Side-chain changes in a nanobody against a DUF1858 domain

A mostly helical surface that mixes methionine, leucine and phenylalanine with lysine, arginine and glutamine poses a double problem: a binder must cover greasy side chains while accommodating polar groups that are costly to take out of water. Here that surface belongs to a DUF1858 domain-containing protein from Carnobacteriaceae, and the binder is a nanobody. All structures and binding effects come from computation and are presumably reasonable guesses, not measurements.

Target sequence: MKEISLNDTVYDTVSKHPEVREVIVGLGFSPLRDDKMLQTAGRMMTLGKAAKQFGISYETIVTTMQNNGFQVKEKHL

Starting nanobody: QVQLQESGGGLVQAGGSLRLSCAASERIGDDFVMGWFRQGPGKEREFAAAILWPFGMTYYADSVKGRFTISRDNDKNTVYLQMNSLKPDDTAVYYCAAGELVPDATIYSPEEYDYWGQGTQVTVSS

Computed backbone of the complex, before any changes:
Amino acid sequence: MKEISLNDTVYDTVSKHPEVREVIVGLGFSPLRDDKMLQTAGRMMTLGKAAKQFGISYETIVTTMQNNGFQVKEKHL
Amino acid sequence: QVQLQESGGGLVQAGGSLRLSCAASERIGDDFVMGWFRQGPGKEREFAAAILWPFGMTYYADSVKGRFTISRDNDKNTVYLQMNSLKPDDTAVYYCAAGELVPDATIYSPEEYDYWGQGTQVTVSS
């Protein structure tokens, strides 16, 4: 099972697992489909920080990632 | 050309609060950062807080985390800095800054920012 960390930057996560980009976009981060924004804002944000700030539950993230073949390393936000 | 106008500075007792505002003369764009730097007496200009325009992600210097809150009003091209639990060490000229985000740059360095306000004085007395 592939694993992601909520504490890695979005840029690093997508670099390791390019298929995750569209999963993250689908969580509400459609500007990250733009390569420039992934290379700028994506280096400054983590999925965990974004989820906390925008009210995306840990359960939603875990379910979404598991449905796409990823385990989430952390047990909470 | 974007112009930044700060307001809200002043004199306050330790433990008090102030709210700074910074209005941009026009929308800065989609891939921009706005933030606040401060320069205390005899010190170098240092990062205080920033907000990334994509998504509104916020970032703080360790020295102000938990006490300061940066926020924005997209409709007014304005950012705010709510400063609570102020200490004498917070005494500084506070500068609003804005700049385009670029790869490998850091929001913590003044060099990242293309536009600067003239600064507003915050003085925190004992």

Numbering is sequential along each chain, not by an antibody scheme. Mutations are always in the binder, and target residues are labelled as such. Each step is compared with the baseline, the best design up to that point.

The first step puts tryptophan in place of Asp31, in CDR1, and methionine in place of Thr106, in CDR3. Asp31 hydrogen-bonds to target Thr40, while Thr106 only grazes target Met44. Carrying these mutations, the binder is predicted to bind far worse than the baseline. No reliable complex emerges; the bulky indole may not fit, but either change could be responsible.

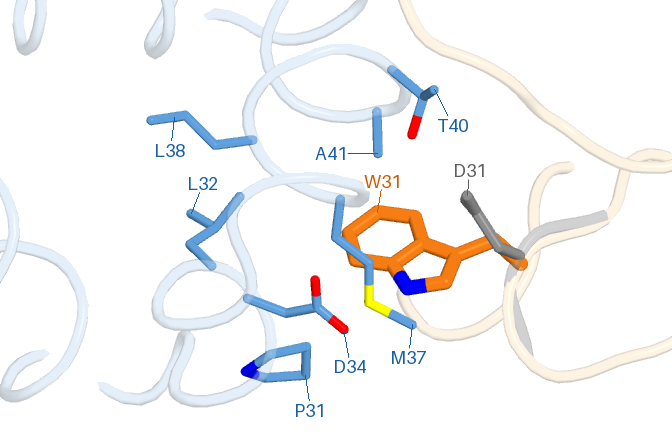
Tryptophan in place of Asp31, overlaid on the baseline pose near target Met37 and Thr40, with the old side chain gray, the new one orange and target residues blue. In every panel, a dashed line is a polar contact in that particular model; the discussion ignores those that don't recur across predictions.

The second step puts valine in place of both Gly56, in CDR2, and Ile107, in CDR3. The glycine backbone hydrogen-bonds to target Gln53, and the isoleucine rests on target Met44. Predicted affinity falls sharply, and the binder's placement becomes uncertain. Glycine permits backbone angles that β-branched residues resist, so the CDR2 loop may be distorted.

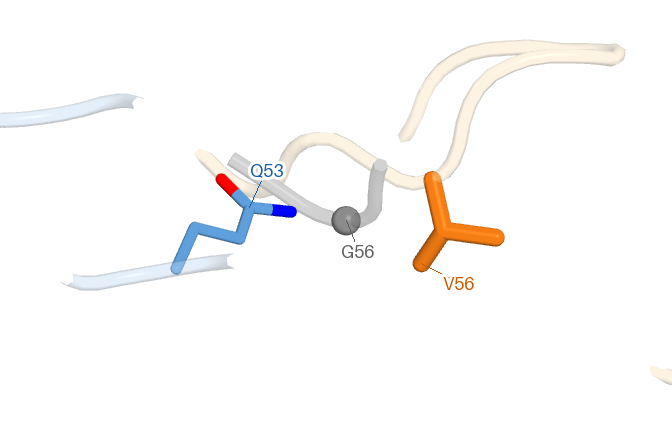
Valine in place of Gly56, beside target Gln53.

The third step puts tryptophan in place of Phe55 and arginine in place of Tyr59, both in CDR2. Phe55 nestles among target Phe29, Pro31, Leu32, Met45 and Phe54. Tyr59 lies against target Met44 and Lys49 and hydrogen-bonds to the Met44 backbone. In this variant the modelled hold on the target is much weaker, with no dependable pose. Tryptophan may overfill the hydrophobic pocket, and arginine would bring positive charge near a lysine.

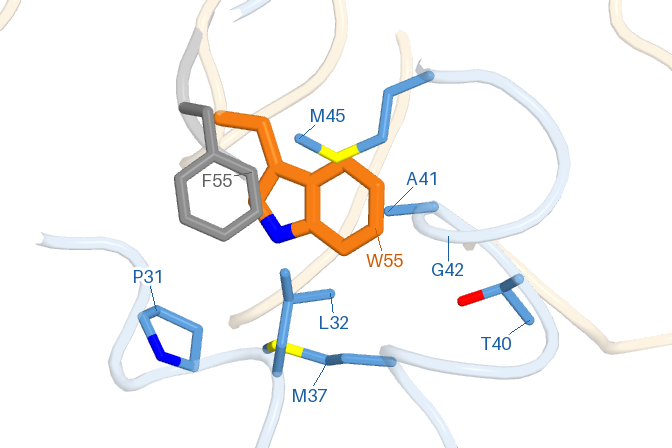
Tryptophan in place of Phe55, overlaid on the baseline pose near target Pro31, Leu32 and Met45.

The fourth step puts tyrosine in place of Met57, in CDR2, and histidine in place of Pro103, in CDR3. Met57 touches target Lys49, Ala50 and Phe54, and Pro103 touches target Gln39 and Thr40. The predicted consequence is greatly weakened binding. Without a credible complex the cause is unclear, though a rigid ring may fit poorly where methionine can bend.

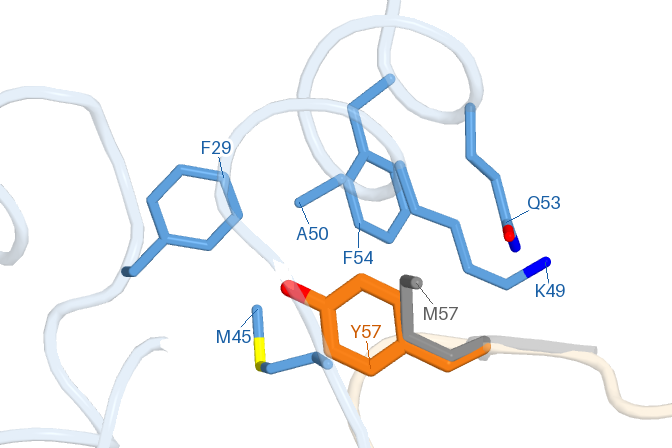
Tyrosine in place of Met57, overlaid on the baseline pose near target Lys49, Ala50 and Phe54.

The fifth step puts leucine in place of both Asp31, the partner of target Thr40, and Ala105, a CDR3 residue that scarcely reaches target Met44. The prediction flags an affinity gain, and this variant becomes the baseline. Leu31 trades the hydrogen bond for contact with target Lys36 and Met37, while Leu105 settles onto target Met44. Phe55 gains target Met37 but loses target Phe54, and Leu101 leaves target Thr40. Better coverage of the methionines plausibly helps, although the two leucines cannot be credited separately.

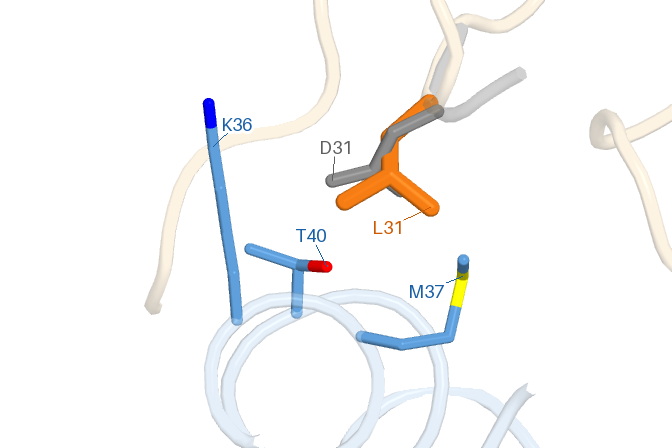
Leucine in place of Asp31, with target Lys36, Met37 and Thr40.

The sixth step puts phenylalanine in place of Pro54, a CDR2 residue now against target Met37, and threonine in place of Met57, which spans target Lys49, Ala50, Gln53 and Phe54. With these changes the binder is expected to bind worse than the baseline. The new ring meets target Pro31 instead of Met37, and Thr57 retains only target Lys49. Among neighboring shifts, the backbone hydrogen bond from Thr58 to target Gln53 disappears as Phe55 forms one. Threonine is probably too short to replace methionine here.

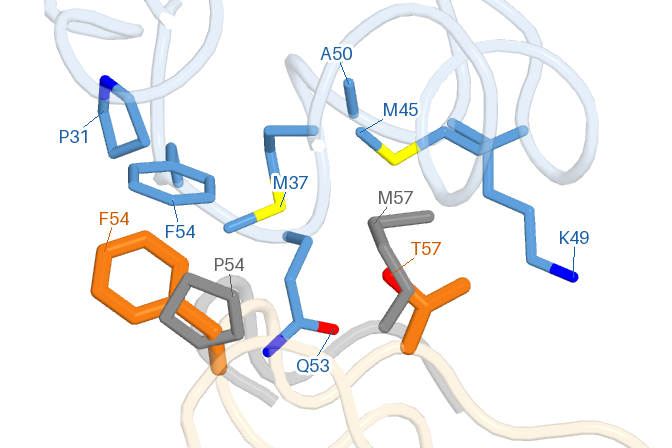
Threonine in place of Met57 and phenylalanine in place of Pro54, with target Pro31, Met37, Lys49 and Phe54.

The seventh step puts methionine in place of Leu52, in CDR2, and proline in place of Leu101, in CDR3. These leucines contact target Met44 and Ala41, respectively. Computed affinity drops steeply, and no trustworthy pose remains. Proline removes a backbone NH and restricts the chain, so it may reshape CDR3.

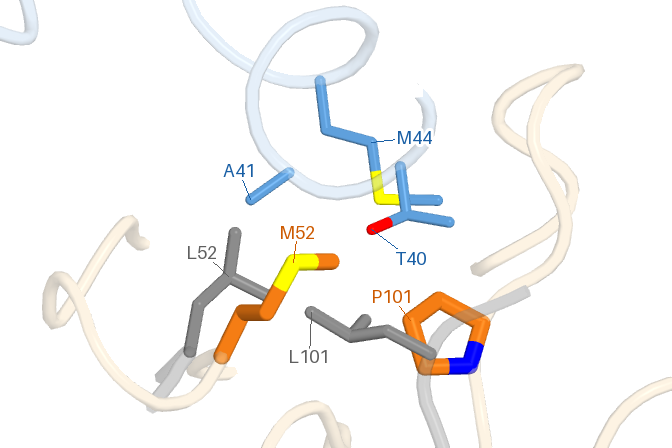
Proline in place of Leu101 and methionine in place of Leu52, near target Thr40, Ala41 and Met44.

The eighth step puts tryptophan in place of Phe55 and isoleucine in place of Gly56. Phe55 now contacts target Phe29, Pro31, Leu32, Met37, Ala41 and Met45, and the glycine backbone still bonds to target Gln53. The variant's predicted grip is far weaker, and its position is unresolved. Together with the second and third steps, this suggests that the loop has little tolerance for added bulk here.

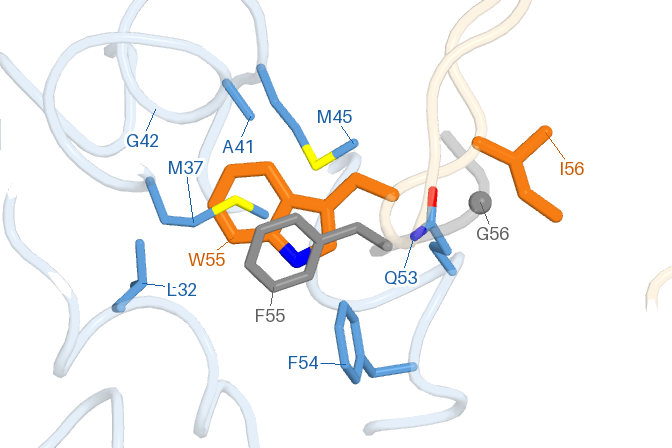
Tryptophan in place of Phe55 and isoleucine in place of Gly56, near target Leu32, Met45 and Gln53.

The ninth step puts tyrosine in place of Met57 and histidine in place of Pro103, this time on the baseline bearing Leu31 and Leu105. Met57 lies along target Lys49, Ala50, Gln53 and Phe54, and Pro103 meets target Thr40. The modelled result is severely weakened binding, again without a settled pose. The added leucines evidently do not offset this pair.

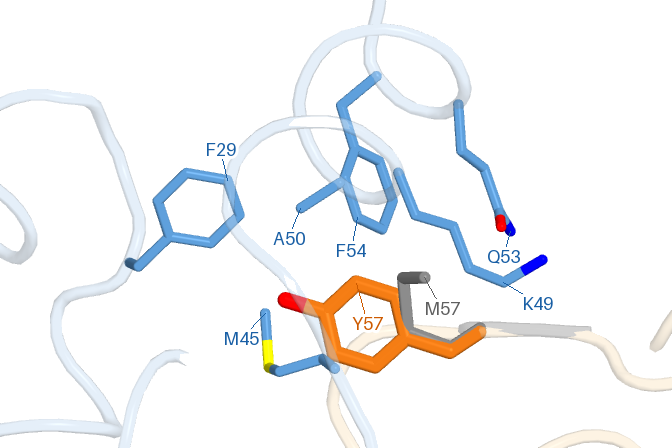
Tyrosine in place of Met57, overlaid on the baseline pose near target Lys49, Gln53 and Phe54.

The tenth step puts aspartate in place of Leu31, which touches target Lys36 and Met37, and valine in place of Pro54, which also touches target Met37. The calculation points to an affinity gain, and both mutations enter the baseline. Asp31 only brushes target Met37, whereas Val54 reaches both target Pro31 and Met37. Leu101 regains target Thr40, and Phe55 releases target Met37. A compact hydrophobic side chain may suit position 54 better than phenylalanine's large ring, and Leu31 appears dispensable in this setting.

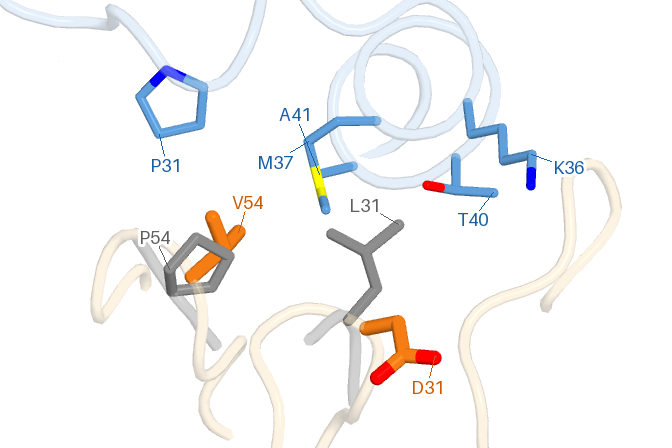
Valine in place of Pro54 and aspartate in place of Leu31, with target Pro31, Lys36 and Met37.

The eleventh step puts serine in place of Phe55, the occupant of the target's hydrophobic pocket, and methionine in place of Leu105, which covers target Met44. So altered, the binder is predicted to bind far worse, and it cannot be placed with confidence. A small polar serine would leave the pocket largely empty, which is the likelier cause.

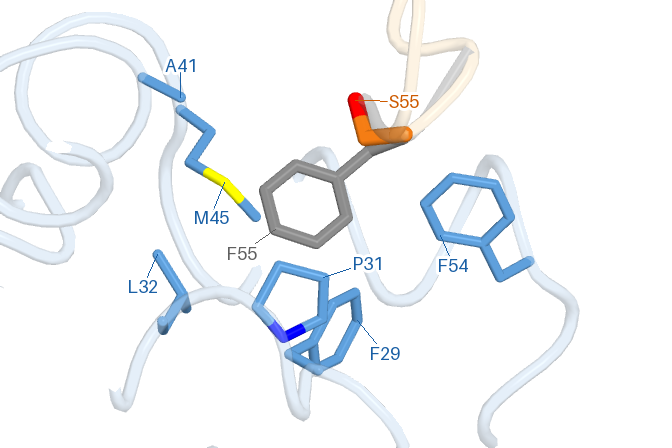
Serine in place of Phe55, overlaid on the baseline pose among target Phe29, Pro31, Leu32, Met45 and Phe54.

The twelfth step puts phenylalanine in place of Tyr59 and tyrosine in place of Pro103. Tyr59 still touches target Met44 and Lys49 and bonds to the Met44 backbone, while Pro103 lies against target Thr40 and Arg43. Expected affinity decreases relative to the baseline. Phe59 keeps both neighbors but lacks the hydrogen bond. Tyr103 bonds to target Arg43 but leaves Thr40, Met57 shifts from target Phe54 to Met45, and Glu100 forms a salt bridge with target Lys36. The new polar contacts apparently do not repay what is lost.

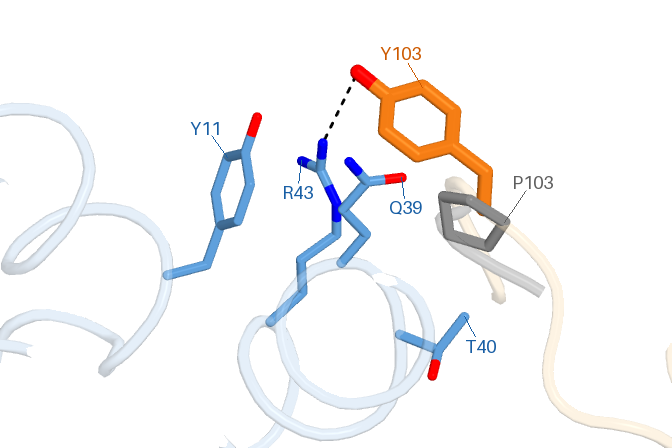
Tyrosine in place of Pro103, with target Gln39, Thr40 and Arg43.

The thirteenth step puts tryptophan in place of Tyr59 and serine in place of Pro103, starting from those same contacts. In this variant the computed hold is about unchanged, and the baseline stays. Trp59 lies against target Met44 and Lys49 without the hydrogen bond, Ser103 keeps only target Arg43, and Met57 adds target Met45. The bond is therefore probably not essential, perhaps because a broader ring compensates.

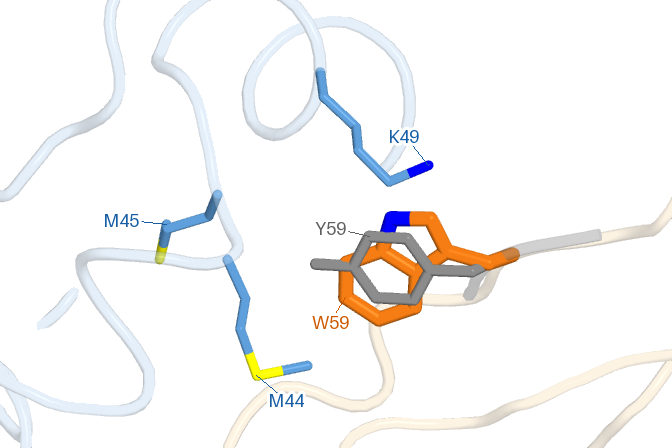
Tryptophan in place of Tyr59, with target Met44, Met45 and Lys49.

The fourteenth step puts valine in place of Met57, which touches target Lys49, Ala50 and Phe54, and proline in place of Ile107, which rests on target Met44. The predicted effect is weakened binding. Val57 meets target Met45, Lys49 and Gln53 but misses Ala50 and Phe54, while Pro107 stays on target Met44. Asp104 gains a salt bridge with target Arg43, and Thr58 loses its backbone bond to target Gln53. As with threonine, insufficient reach at position 57 is a plausible reason.

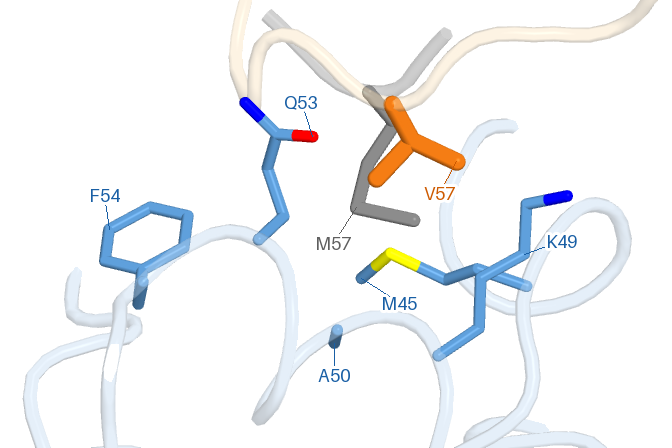
Valine in place of Met57, with target Met45, Lys49, Ala50, Gln53 and Phe54.

The fifteenth step puts glycine in place of Asp30, a CDR1 residue that skims target Met37, and methionine in place of Leu52, which contacts target Ala41 and Met44. The prediction signals an affinity loss, and the pair is dropped. The contacts are unchanged and do not explain the result.

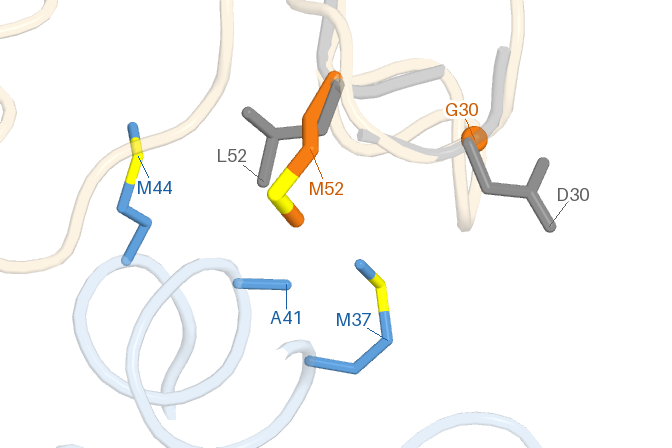
Methionine in place of Leu52 and glycine in place of Asp30, with target Met37, Ala41 and Met44.

The sixteenth step puts tryptophan in place of Tyr59, which adjoins target Met44 and Lys49, and alanine in place of Gly99, a CDR3 residue with no persistent target contact. Bearing this pair, the binder is predicted to bind better and becomes the baseline. Trp59 keeps both neighbors but not the hydrogen bond, Val33 gains target Met44, and Met57 gains target Met45. Ala99 stays clear of the target but may stiffen the loop. Because Trp59 with Ser103 makes little difference, either Ala99 helps or Ser103 masks a benefit.

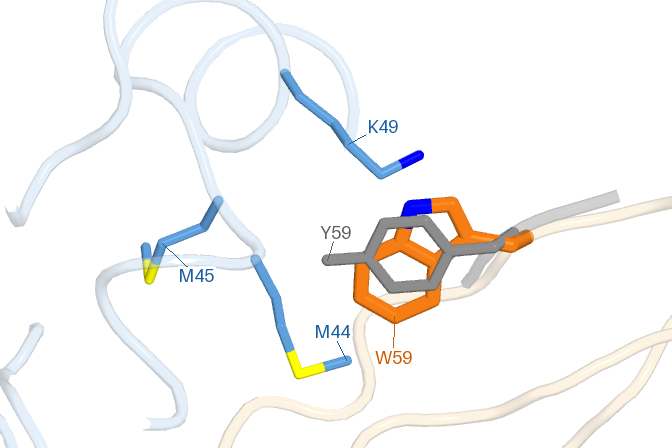
Tryptophan in place of Tyr59, beside target Met44, Met45 and Lys49.

The seventeenth step puts tyrosine in place of Asp30, at the edge of target Met37, and phenylalanine in place of Leu52, now against target Ala41. Modelled affinity decreases greatly. Yet Tyr30 reaches target Asp34 and Met37, and Phe52 touches target Thr40, Ala41 and Met44. Further contacts appear, including a salt bridge from Asp104 to target Arg43, while Val33 loses target Met44. The rings may crowd the interface, but the contacts do not account for so large a loss.

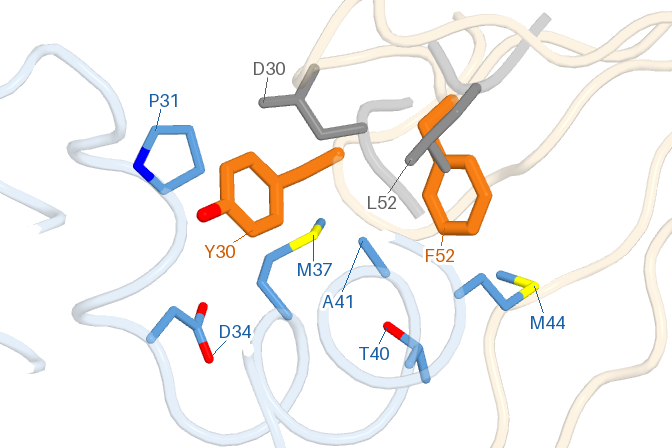
Phenylalanine in place of Leu52 and tyrosine in place of Asp30, with target Asp34, Met37, Thr40, Ala41 and Met44.

The best design overall comes from the sixteenth step and differs from the start by Val54, Trp59, Ala99 and Leu105. It is predicted to bind far better than the starting nanobody, with a confidently modelled interface.

Final nanobody: QVQLQESGGGLVQAGGSLRLSCAASERIGDDFVMGWFRQGPGKEREFAAAILWVFGMTWYADSVKGRFTISRDNDKNTVYLQMNSLKPDDTAVYYCAAAELVPDLTIYSPEEYDYWGQGTQVTVSS

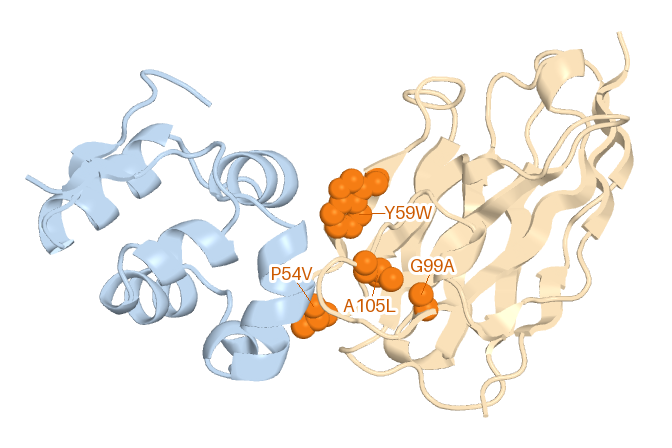
The final complex, with the target pale blue, the binder pale orange and side chains that differ from the start as orange spheres.

For this target, the predictions favor closely fitted hydrophobic side chains, chiefly in CDR2. Position 55 calls for phenylalanine among target Phe29, Pro31, Leu32, Met45 and Phe54. Beside it, the favored residues are a compact valine at 54 against target Pro31 and Met37, glycine at 56, and a long, flexible methionine at 57, with Thr58 hydrogen-bonding to target Lys49 and Gln53. Val33, a broad aromatic ring at 59 and leucine at 105 cover target Met44. Leu52 meets target Ala41, while Leu101 and Pro103 cover target Thr40.

Since every mutation comes in a pair, the cautions are inferences. The predictions disfavor enlarging or shrinking Phe55, branched residues at 56, rings or short side chains at 57, and replacing Leu52. They also argue against proline at 101 or 107, arginine at 59, and bulky rings at 30, 31, 54 or 103. Extra contacts, even salt bridges, do not by themselves bring stronger predicted binding.